# Designing a minibinder against a nucleotidyltransferase

The binder covers a surface of an Actinomycetota nucleotidyltransferase family protein where helices, strands and loops form a greasy patch edged with charges. All structures and changes in binding here are computed; none is measured.

Target: MRFLTDDFVEFIECCAARDVRFLIVGGYALAAHGYPRATKDLDVWLMIDPENAERVVRALDDFGMGSLGLTAEDFLDPDIVVQLGYPPTRIDLLTSISGVRFDECWSNRVLVDVGEMSVGFISAEDLISNKRAAGGRGTPSSTRVRSAKRPDG

Starting binder: MSAEEIEEEVERLVREFIEASEEAESEDDAADKLLERTPISEDDLVEAARYLARNPSSDPDFRFRFLSLVNLYFDNEEKFEKRAEELRQ

Modelled complex:
């Protein structure tokens, strides 16, 4: 995917390997002149479900973020936002976004090839609905925010 | 507009977005470069999104690039709407 950085692709791979159900909803990297100069945060919308929450925790551990102290219970909270890293390669994990429901957006999802994977993205119509409800953003406000840099190895 | 005309317009919007993005140094610069190439309004995006929902492209990258255009538009909505309004006058 020409618009996604290596860190974003690696995270998506970790989620897919654990069978996490998620949608990519925004924050695409701009690839200009073969170099990412204007990278947007990647926004990953996670389905709220007890089994999916366990899979998310495992995917985070695979990605090297196990030290965040997050549990499956955290991903059952509709108001959580988890921030991995900092701009320009920040990944935001969300359990809700404004104006739309996960199950409906899942049904409408568009599939995009990311590496060797077929990954679900929010549809254009659902994204517009989200943006209108959020007043030009797309990330709901949250009372719980966690931030960490990925440990180098 | 006819279905063919809408399809051509959707393809044009995505092409202009791709070219602006390839020249851009930042998100703000991408919005400015896209505005230099073509005005875009929210109504244009809504019509394009409706068309694509009824006529899914066989190219997943095309649909993804349109999503990127939607994100760029709404992150810079005031610029795009102001320009579109100026041209309607």
């Amino acid at each position: 995917m020409r618009f996604l950085t290596d860190d974003f692709v690696e995270f998506i791979e970790c989620c897919a390997a654990r069978d996490v159900r998620f949608l990519i909803v925004g924050g695409y990297a701009l690839a200009a002149h073969g170099y990412p100069r204007a990278t947007k945060d990647l926004d990953v919308w996670l389905m709220i479900d007890p089994e999916n929450a366990e899979r998310v925790v495992r995917a985070l551990d695979d990605f090297g973020m196990g030290s965040l102290g997050l549990t499956a219970e955290d991903f059952l909270d509709p108001d959580i936002v988890v921030q991995l890293g900092y701009p320009p390669t920040r990944i935001d994990l969300l359990t809700s976004i404004s104006g739309v429901r996960f199950d409906e957006c899942w049904s409408n999802r568009v599939l995009v090839d990311v590496g060797e994977m077929s990954v679900g993205f929010i549809s254009a119509e659902d994204l517009i609905s989200n943006k209108r409800a959020a007043g030009g953003r797309g990330t709901p406000s949250s009372t719980r925010v966690r931030s960490a840099k990925r440990p180098d190895g | 507009m006819s279905a063919e005309e809408i399809e051509e317009e959707v393809e044009r919007l995505v092409r202009e977005f791709i070219e602006a993005s390839e020249e851009a140094e930042s998100e703000d610069d991408a919005a400015d470069k896209l505005l230099e190439r073509t005005p875009i309004s929210e109504d244009d995006l809504v019509e394009a999104a409706r068309y694509l929902a009824r006529n899914p492209s066989s190219d997943p990258d095309f649909r993804f690039r349109f999503l990127s255009l939607v994100n760029l538009y709404f992150d810079n909505e005031e610029k795009f709407e102001k320009r579109a309004e100026e041209l309607r006058q």

Each round alters the template, the best design so far. Changed residues are the binder's, and the residues they touch are the target's.

## Round 1: valine in place of Phe64, arginine in place of Glu77

On helix 4, Phe64 rests against target Met1, Phe3, Tyr28, Val112 and Phe121; Glu77 has no lasting partner. Would this variant outcompete the template?

Result: Yes, it is predicted to, and it becomes the template. Val64 keeps Phe3, Val112 and Phe121, while Arg77 grazes Gly135. A smaller greasy group may fit more easily, though either change could be responsible.

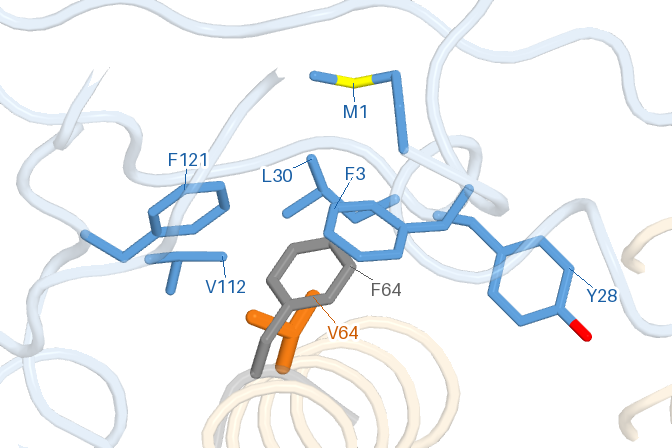
Valine in place of Phe64 near target Phe3, Val112 and Phe121, with the old side chain gray, the new orange and the target blue. Here and below, any dashes link polar atoms that lie close in one sampled model; only those that persist from model to model count as bonds in the text.

## Round 2: lysine in place of Arg63, glutamate in place of Phe66, arginine in place of Leu67, methionine in place of Leu72

These helix 4 residues touch, respectively, target Val110; Ala124; Phe121, Ala124 and Leu127; and Tyr28. Do the changes weaken the interaction?

Result: Yes, severely, by prediction. No reliable binding arrangement emerges, probably because charges at 66 and 67 would face nonpolar surface.

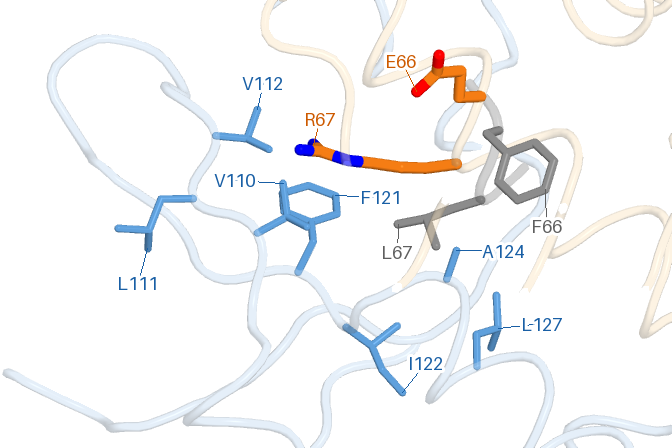
Arg67 and Glu66 overlaid on the earlier pose, near target Phe121, Ala124 and Leu127.

## Round 3: alanine in place of Glu27, lysine in place of Arg50, aspartate in place of Asn71, histidine in place of Asn76

Glu27 (helix 2) contacts target Tyr28 and pairs with Lys40; Arg50 (helix 3) skims Glu125. On helix 4, Asn71 hydrogen-bonds to Lys131 and Asn76 lacks a partner. What is the verdict?

Result: Favourable; predicted binding rises, making this the template. Asp71 lies against Tyr28 and forms a salt bridge with Lys131, a plausible but unisolated source of the gain. Ala27 grazes Tyr35, Lys50 skims Glu125, and His76 stays free.

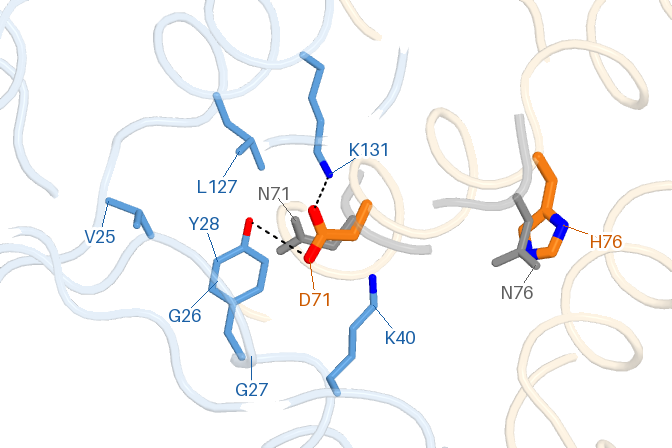
Asp71 and His76, with target Tyr28, Lys40 and Lys131.

## Round 4: arginine in place of Glu22, aspartate in place of Ser26

Glu22 (helix 1) brushes target His33 and Gly34; Ser26, in a loop, has no regular contact. Which way does affinity move?

Result: Steeply downward, in the prediction. Neither new residue engages the target, and binder Ser68 loses its hydrogen bond to Tyr28's backbone. The local contacts do not explain so large a drop.

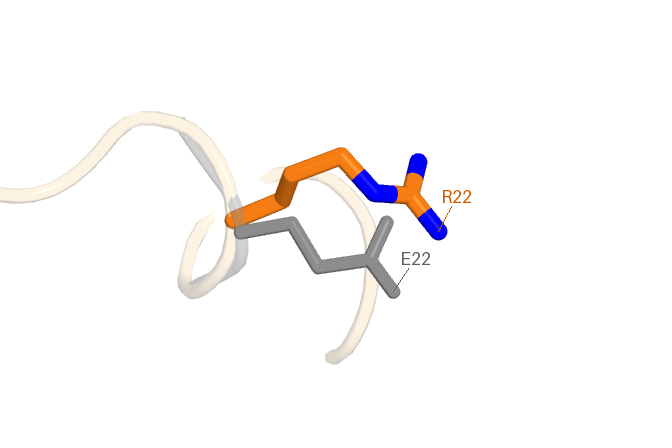
Arginine in place of Glu22, old binder overlaid on the new pose, with no target residue close enough to draw.

## Round 5: asparagine in place of Ser26, glycine in place of Leu67, glutamate in place of Asp71, glutamate in place of Leu72

Ser26 is free, Leu67 nestles among target Tyr28, Phe121, Ala124 and Leu127, Asp71 pairs with Lys131, and Leu72 grazes Tyr35. Would this variant beat the template?

Result: No, it is expected to lose badly. Gly67 hardly reaches the patch, and the Lys131 salt bridge and Ser68's bond disappear. Glu71 and Glu72 hydrogen-bond to Gly27's backbone and Tyr35, apparently too little to offset lost packing.

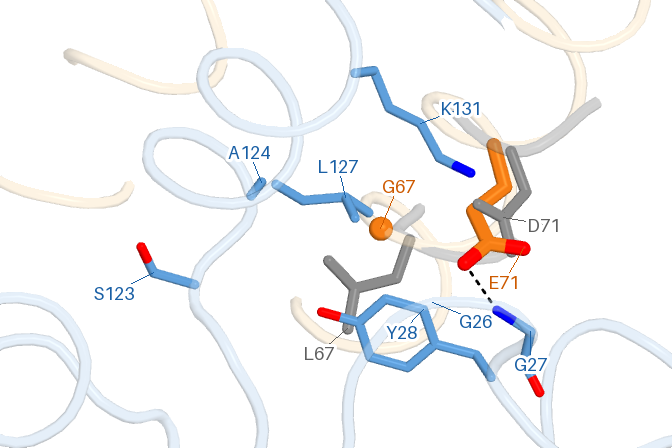
Glu71 and Gly67 near target Tyr28, Leu127 and Lys131.

## Round 6: arginine in place of Phe17, histidine in place of Leu67

Phe17 (helix 1) skims target Tyr35, while Leu67 fills the greasy patch. Is the interaction weakened?

Result: Yes, predicted binding falls sharply. Arg17 still skims Tyr35. His67 hydrogen-bonds to Ile122's backbone but leaves Tyr28 and Phe121, and binder Pro60 and Ser68 lose contacts. A polar ring probably suits this patch poorly.

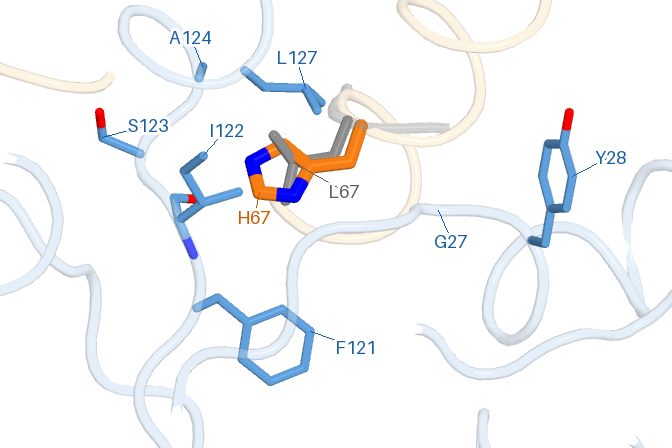
Histidine in place of Leu67 near target Phe121, Ile122 and Leu127.

## Round 7: lysine in place of Glu22, tyrosine in place of Glu25, asparagine in place of Asp71, isoleucine in place of Phe74

Glu22 brushes target His33 and Gly34, loop residue Glu25 brushes Pro36, and Asp71 pairs with Lys131. Phe74 (helix 4) covers Ile128, Lys131, Arg132 and Gly136. How would you judge these changes?

Result: Strongly unfavourable for predicted binding, with no dependable pose. Earlier designs docked with Asn71, so suspicion falls more on the others, including loss of Phe74's broad ring.

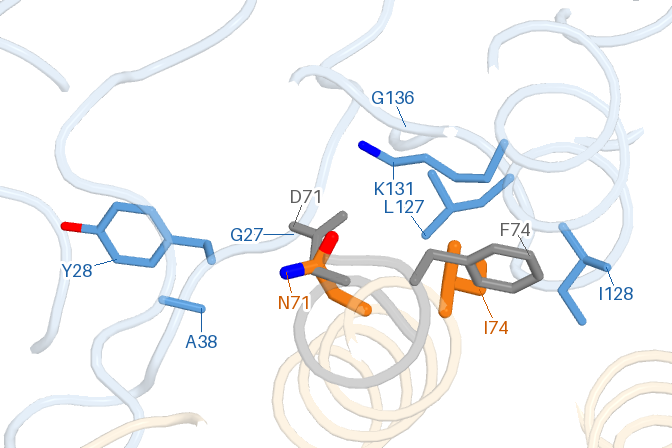
Asn71 and Ile74 near target Tyr28, Ile128 and Lys131.

## Round 8: lysine in place of Phe17, aspartate in place of Glu22, arginine in place of Glu42, glycine in place of Val46

Phe17 and Glu22 touch the target lightly. On helix 3, Glu42 pairs with target Arg132 and Val46 meets Ile128. Where does affinity go?

Result: Far downward, as modelled, and the docking is uncertain. Arg42 would likely repel Arg132, while glycine removes packing and may loosen the helix.

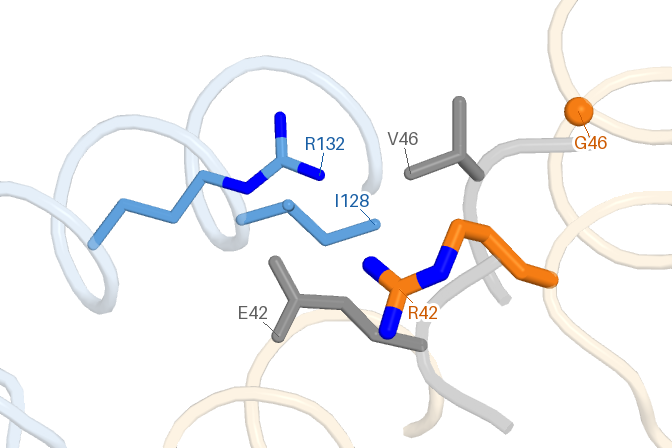
Arg42 and Gly46 overlaid on the earlier pose, beside target Ile128 and Arg132.

## Round 9: tyrosine in place of Phe17, serine in place of Asp75

Phe17 skims target Tyr35; Asp75 (helix 4) forms salt bridges with Lys40 and Lys131. Would the variant outcompete the template?

Result: Plausibly not; they are predicted to be evenly matched, so the template stays. Tyr17 grazes Ala29 and Ala32, and Ser75 loses both bridges, suggesting they contribute little.

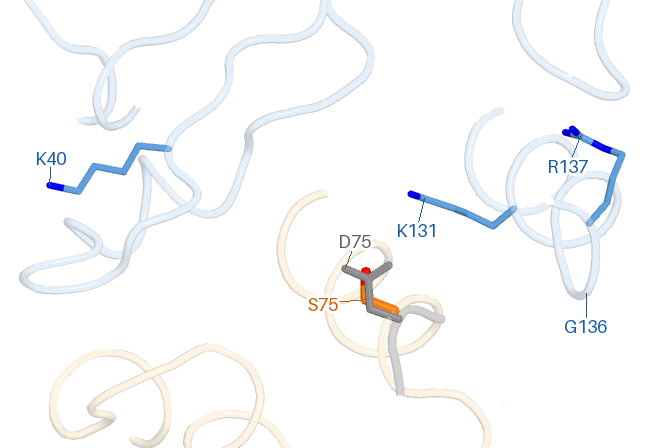
Serine in place of Asp75, with target Lys40 and Lys131.

## Round 10: isoleucine in place of Phe17, arginine in place of Glu22, aspartate in place of Glu25, lysine in place of Arg65

Phe17, Glu22, Glu25 and helix 4's Arg65 lightly touch the target's Ala32–Pro36 loop. Does the interaction weaken?

Result: Yes, it is computed to weaken. Ile17 loses contact, Arg22 grazes Tyr35, Asp25 skims Arg37 and Ala38, and Lys65 and binder Ser21 settle against His33. These shifts offer no clear cause.

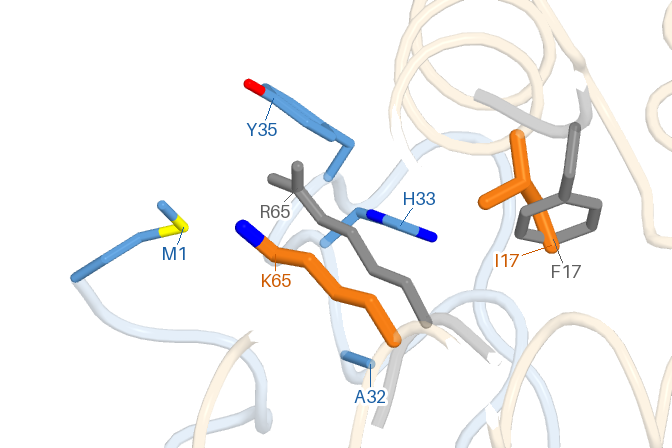
Lys65 and Ile17 near target Ala32, His33 and Tyr35.

## Round 11: glutamine in place of Glu22, lysine in place of Phe66, glutamate in place of Asp71, aspartate in place of Phe74

Glu22 brushes the target loop, Phe66 meets Ala124, Asp71 pairs with Lys131, and Phe74 covers Ile128 and its neighbours. What verdict fits?

Result: Very unfavourable; predicted binding plunges and no convincing complex forms. Trading both aromatic rings for charges probably strips away hydrophobic packing.

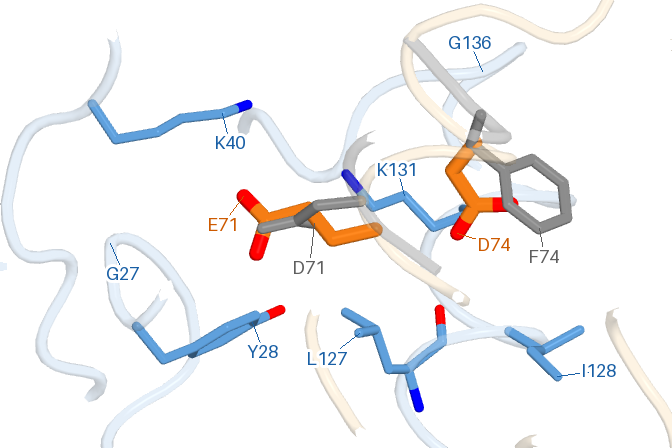
Glu71 and Asp74 overlaid on the earlier pose, near target Tyr28, Ile128 and Lys131.

## Round 12: asparagine in place of Ser21, tryptophan in place of Asp61

Ser21 (helix 1) rests on target Tyr35, and Asp61 (helix 4) on Phe3. Which direction does affinity take?

Result: Nowhere much, by prediction, and the template stands. Asn21 hydrogen-bonds to Tyr28, Trp61 adds Met1, Val112 and Val114, and binder Asp71 bonds to Gly27's backbone. However, binder Val64 leaves Val112 and Leu67 leaves Tyr28, so gains and losses may cancel.

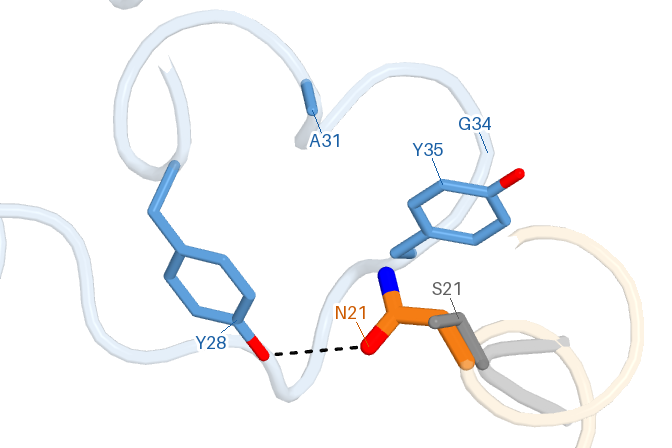
Asparagine in place of Ser21 near target Tyr28 and Tyr35.

## Round 13: isoleucine in place of Ser26, serine in place of Asp61, lysine in place of Val64, tryptophan in place of Asp75

Ser26 is free, Asp61 meets target Phe3, Val64 meets Val112 and Phe121, and Asp75 bridges Lys40 and Lys131. Would this variant win against the template?

Result: No, it is predicted to lose heavily, without a trustworthy pose. Lysine's charge against the nonpolar strands is a likely cause, though bulky Trp75 may contribute.

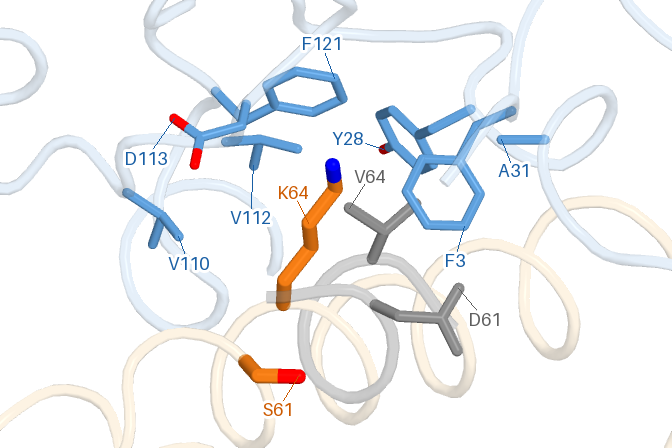
Lys64 and Ser61 overlaid on the earlier pose, near target Phe3, Val112 and Phe121.

## Round 14: alanine in place of Ser21, aspartate in place of Ser26, arginine in place of Asp61, glutamine in place of Arg63

Ser21, Asp61 and Arg63 touch target Tyr35, Phe3 and Val110 respectively; Ser26 is free. Is binding weakened?

Result: No, the modelled interaction is essentially unaffected, and the template remains. Ala21 and Gln63 keep their partners; Asp26 and Arg61 have none. These positions seem tolerant, pointing to Arg22 as round 4's likelier problem.

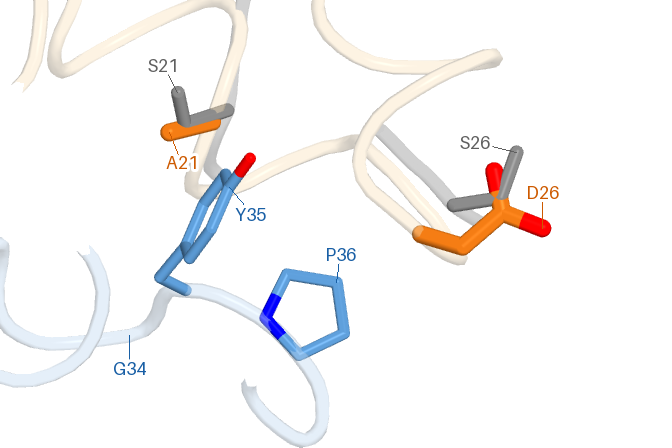
Ala21 and Asp26, with target Gly34, Tyr35 and Pro36.

## Round 15: lysine in place of Ser26, alanine in place of Glu42, phenylalanine in place of Val46, arginine in place of Lys50

Ser26 is free, Glu42 pairs with target Arg132, Val46 meets Ile128, and Lys50 skims Glu125. What is your verdict?

Result: Unfavourable; predicted binding drops greatly. Binder Asp43 takes over the Arg132 bridge and Arg50 leans on Glu125, but Phe46 only grazes the target, and binder Pro60 and Leu67 lose contacts. The larger ring may disturb the fit.

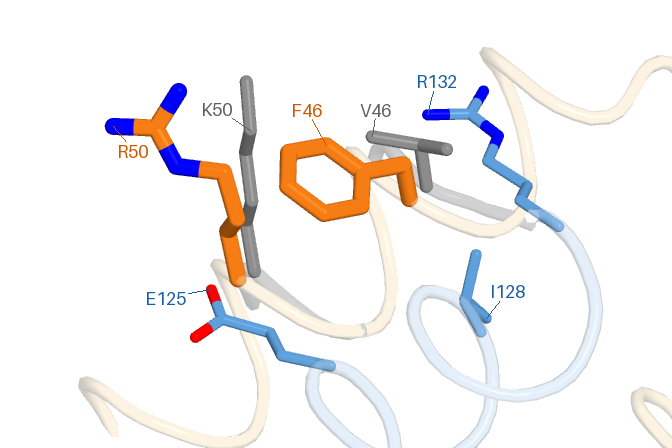
Phe46 and Arg50 near target Glu125, Ile128 and Arg132.

## The final design

The best design is round 3's, carrying Ala27, Lys50, Val64, Asp71, His76 and Arg77. It is predicted to bind better than the start, with a confidently modelled interface.

Final binder: MSAEEIEEEVERLVREFIEASEEAESADDAADKLLERTPISEDDLVEAAKYLARNPSSDPDFRVRFLSLVDLYFDHREKFEKRAEELRQ

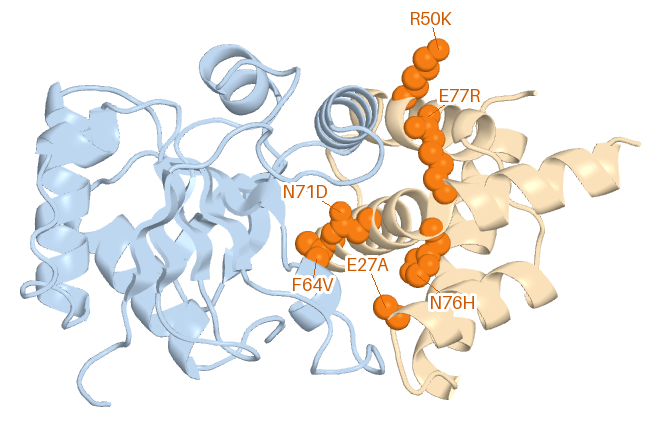
The final complex, target pale blue and binder pale orange, with changed side chains as orange spheres.

## What this target wants

The predictions favor a nonpolar face on binder helix 4: Val64 against target Val112 and Phe121, Leu67 in the central patch, and Phe66, Val70 and Phe74 along the target's Ala124–Arg132 helix. Compact Val46 and Ala49 extend this face from helix 3.

Around it, they favor acidic Asp71 and Glu42 opposite target Lys131 and Arg132, with binder Ser68 hydrogen-bonding to the backbone of Tyr28 and Ala29. Binder positions 21, 61 and 63 appear adaptable, and Asp75's bridges dispensable.

Avoid charges at binder positions 64, 66, 67 and 74, glycine or histidine at 67, and glycine or bulk at 46. Every variant replacing Glu22 also fares worse, for unclear reasons. Because changes come in groups, each single-position preference remains an inference.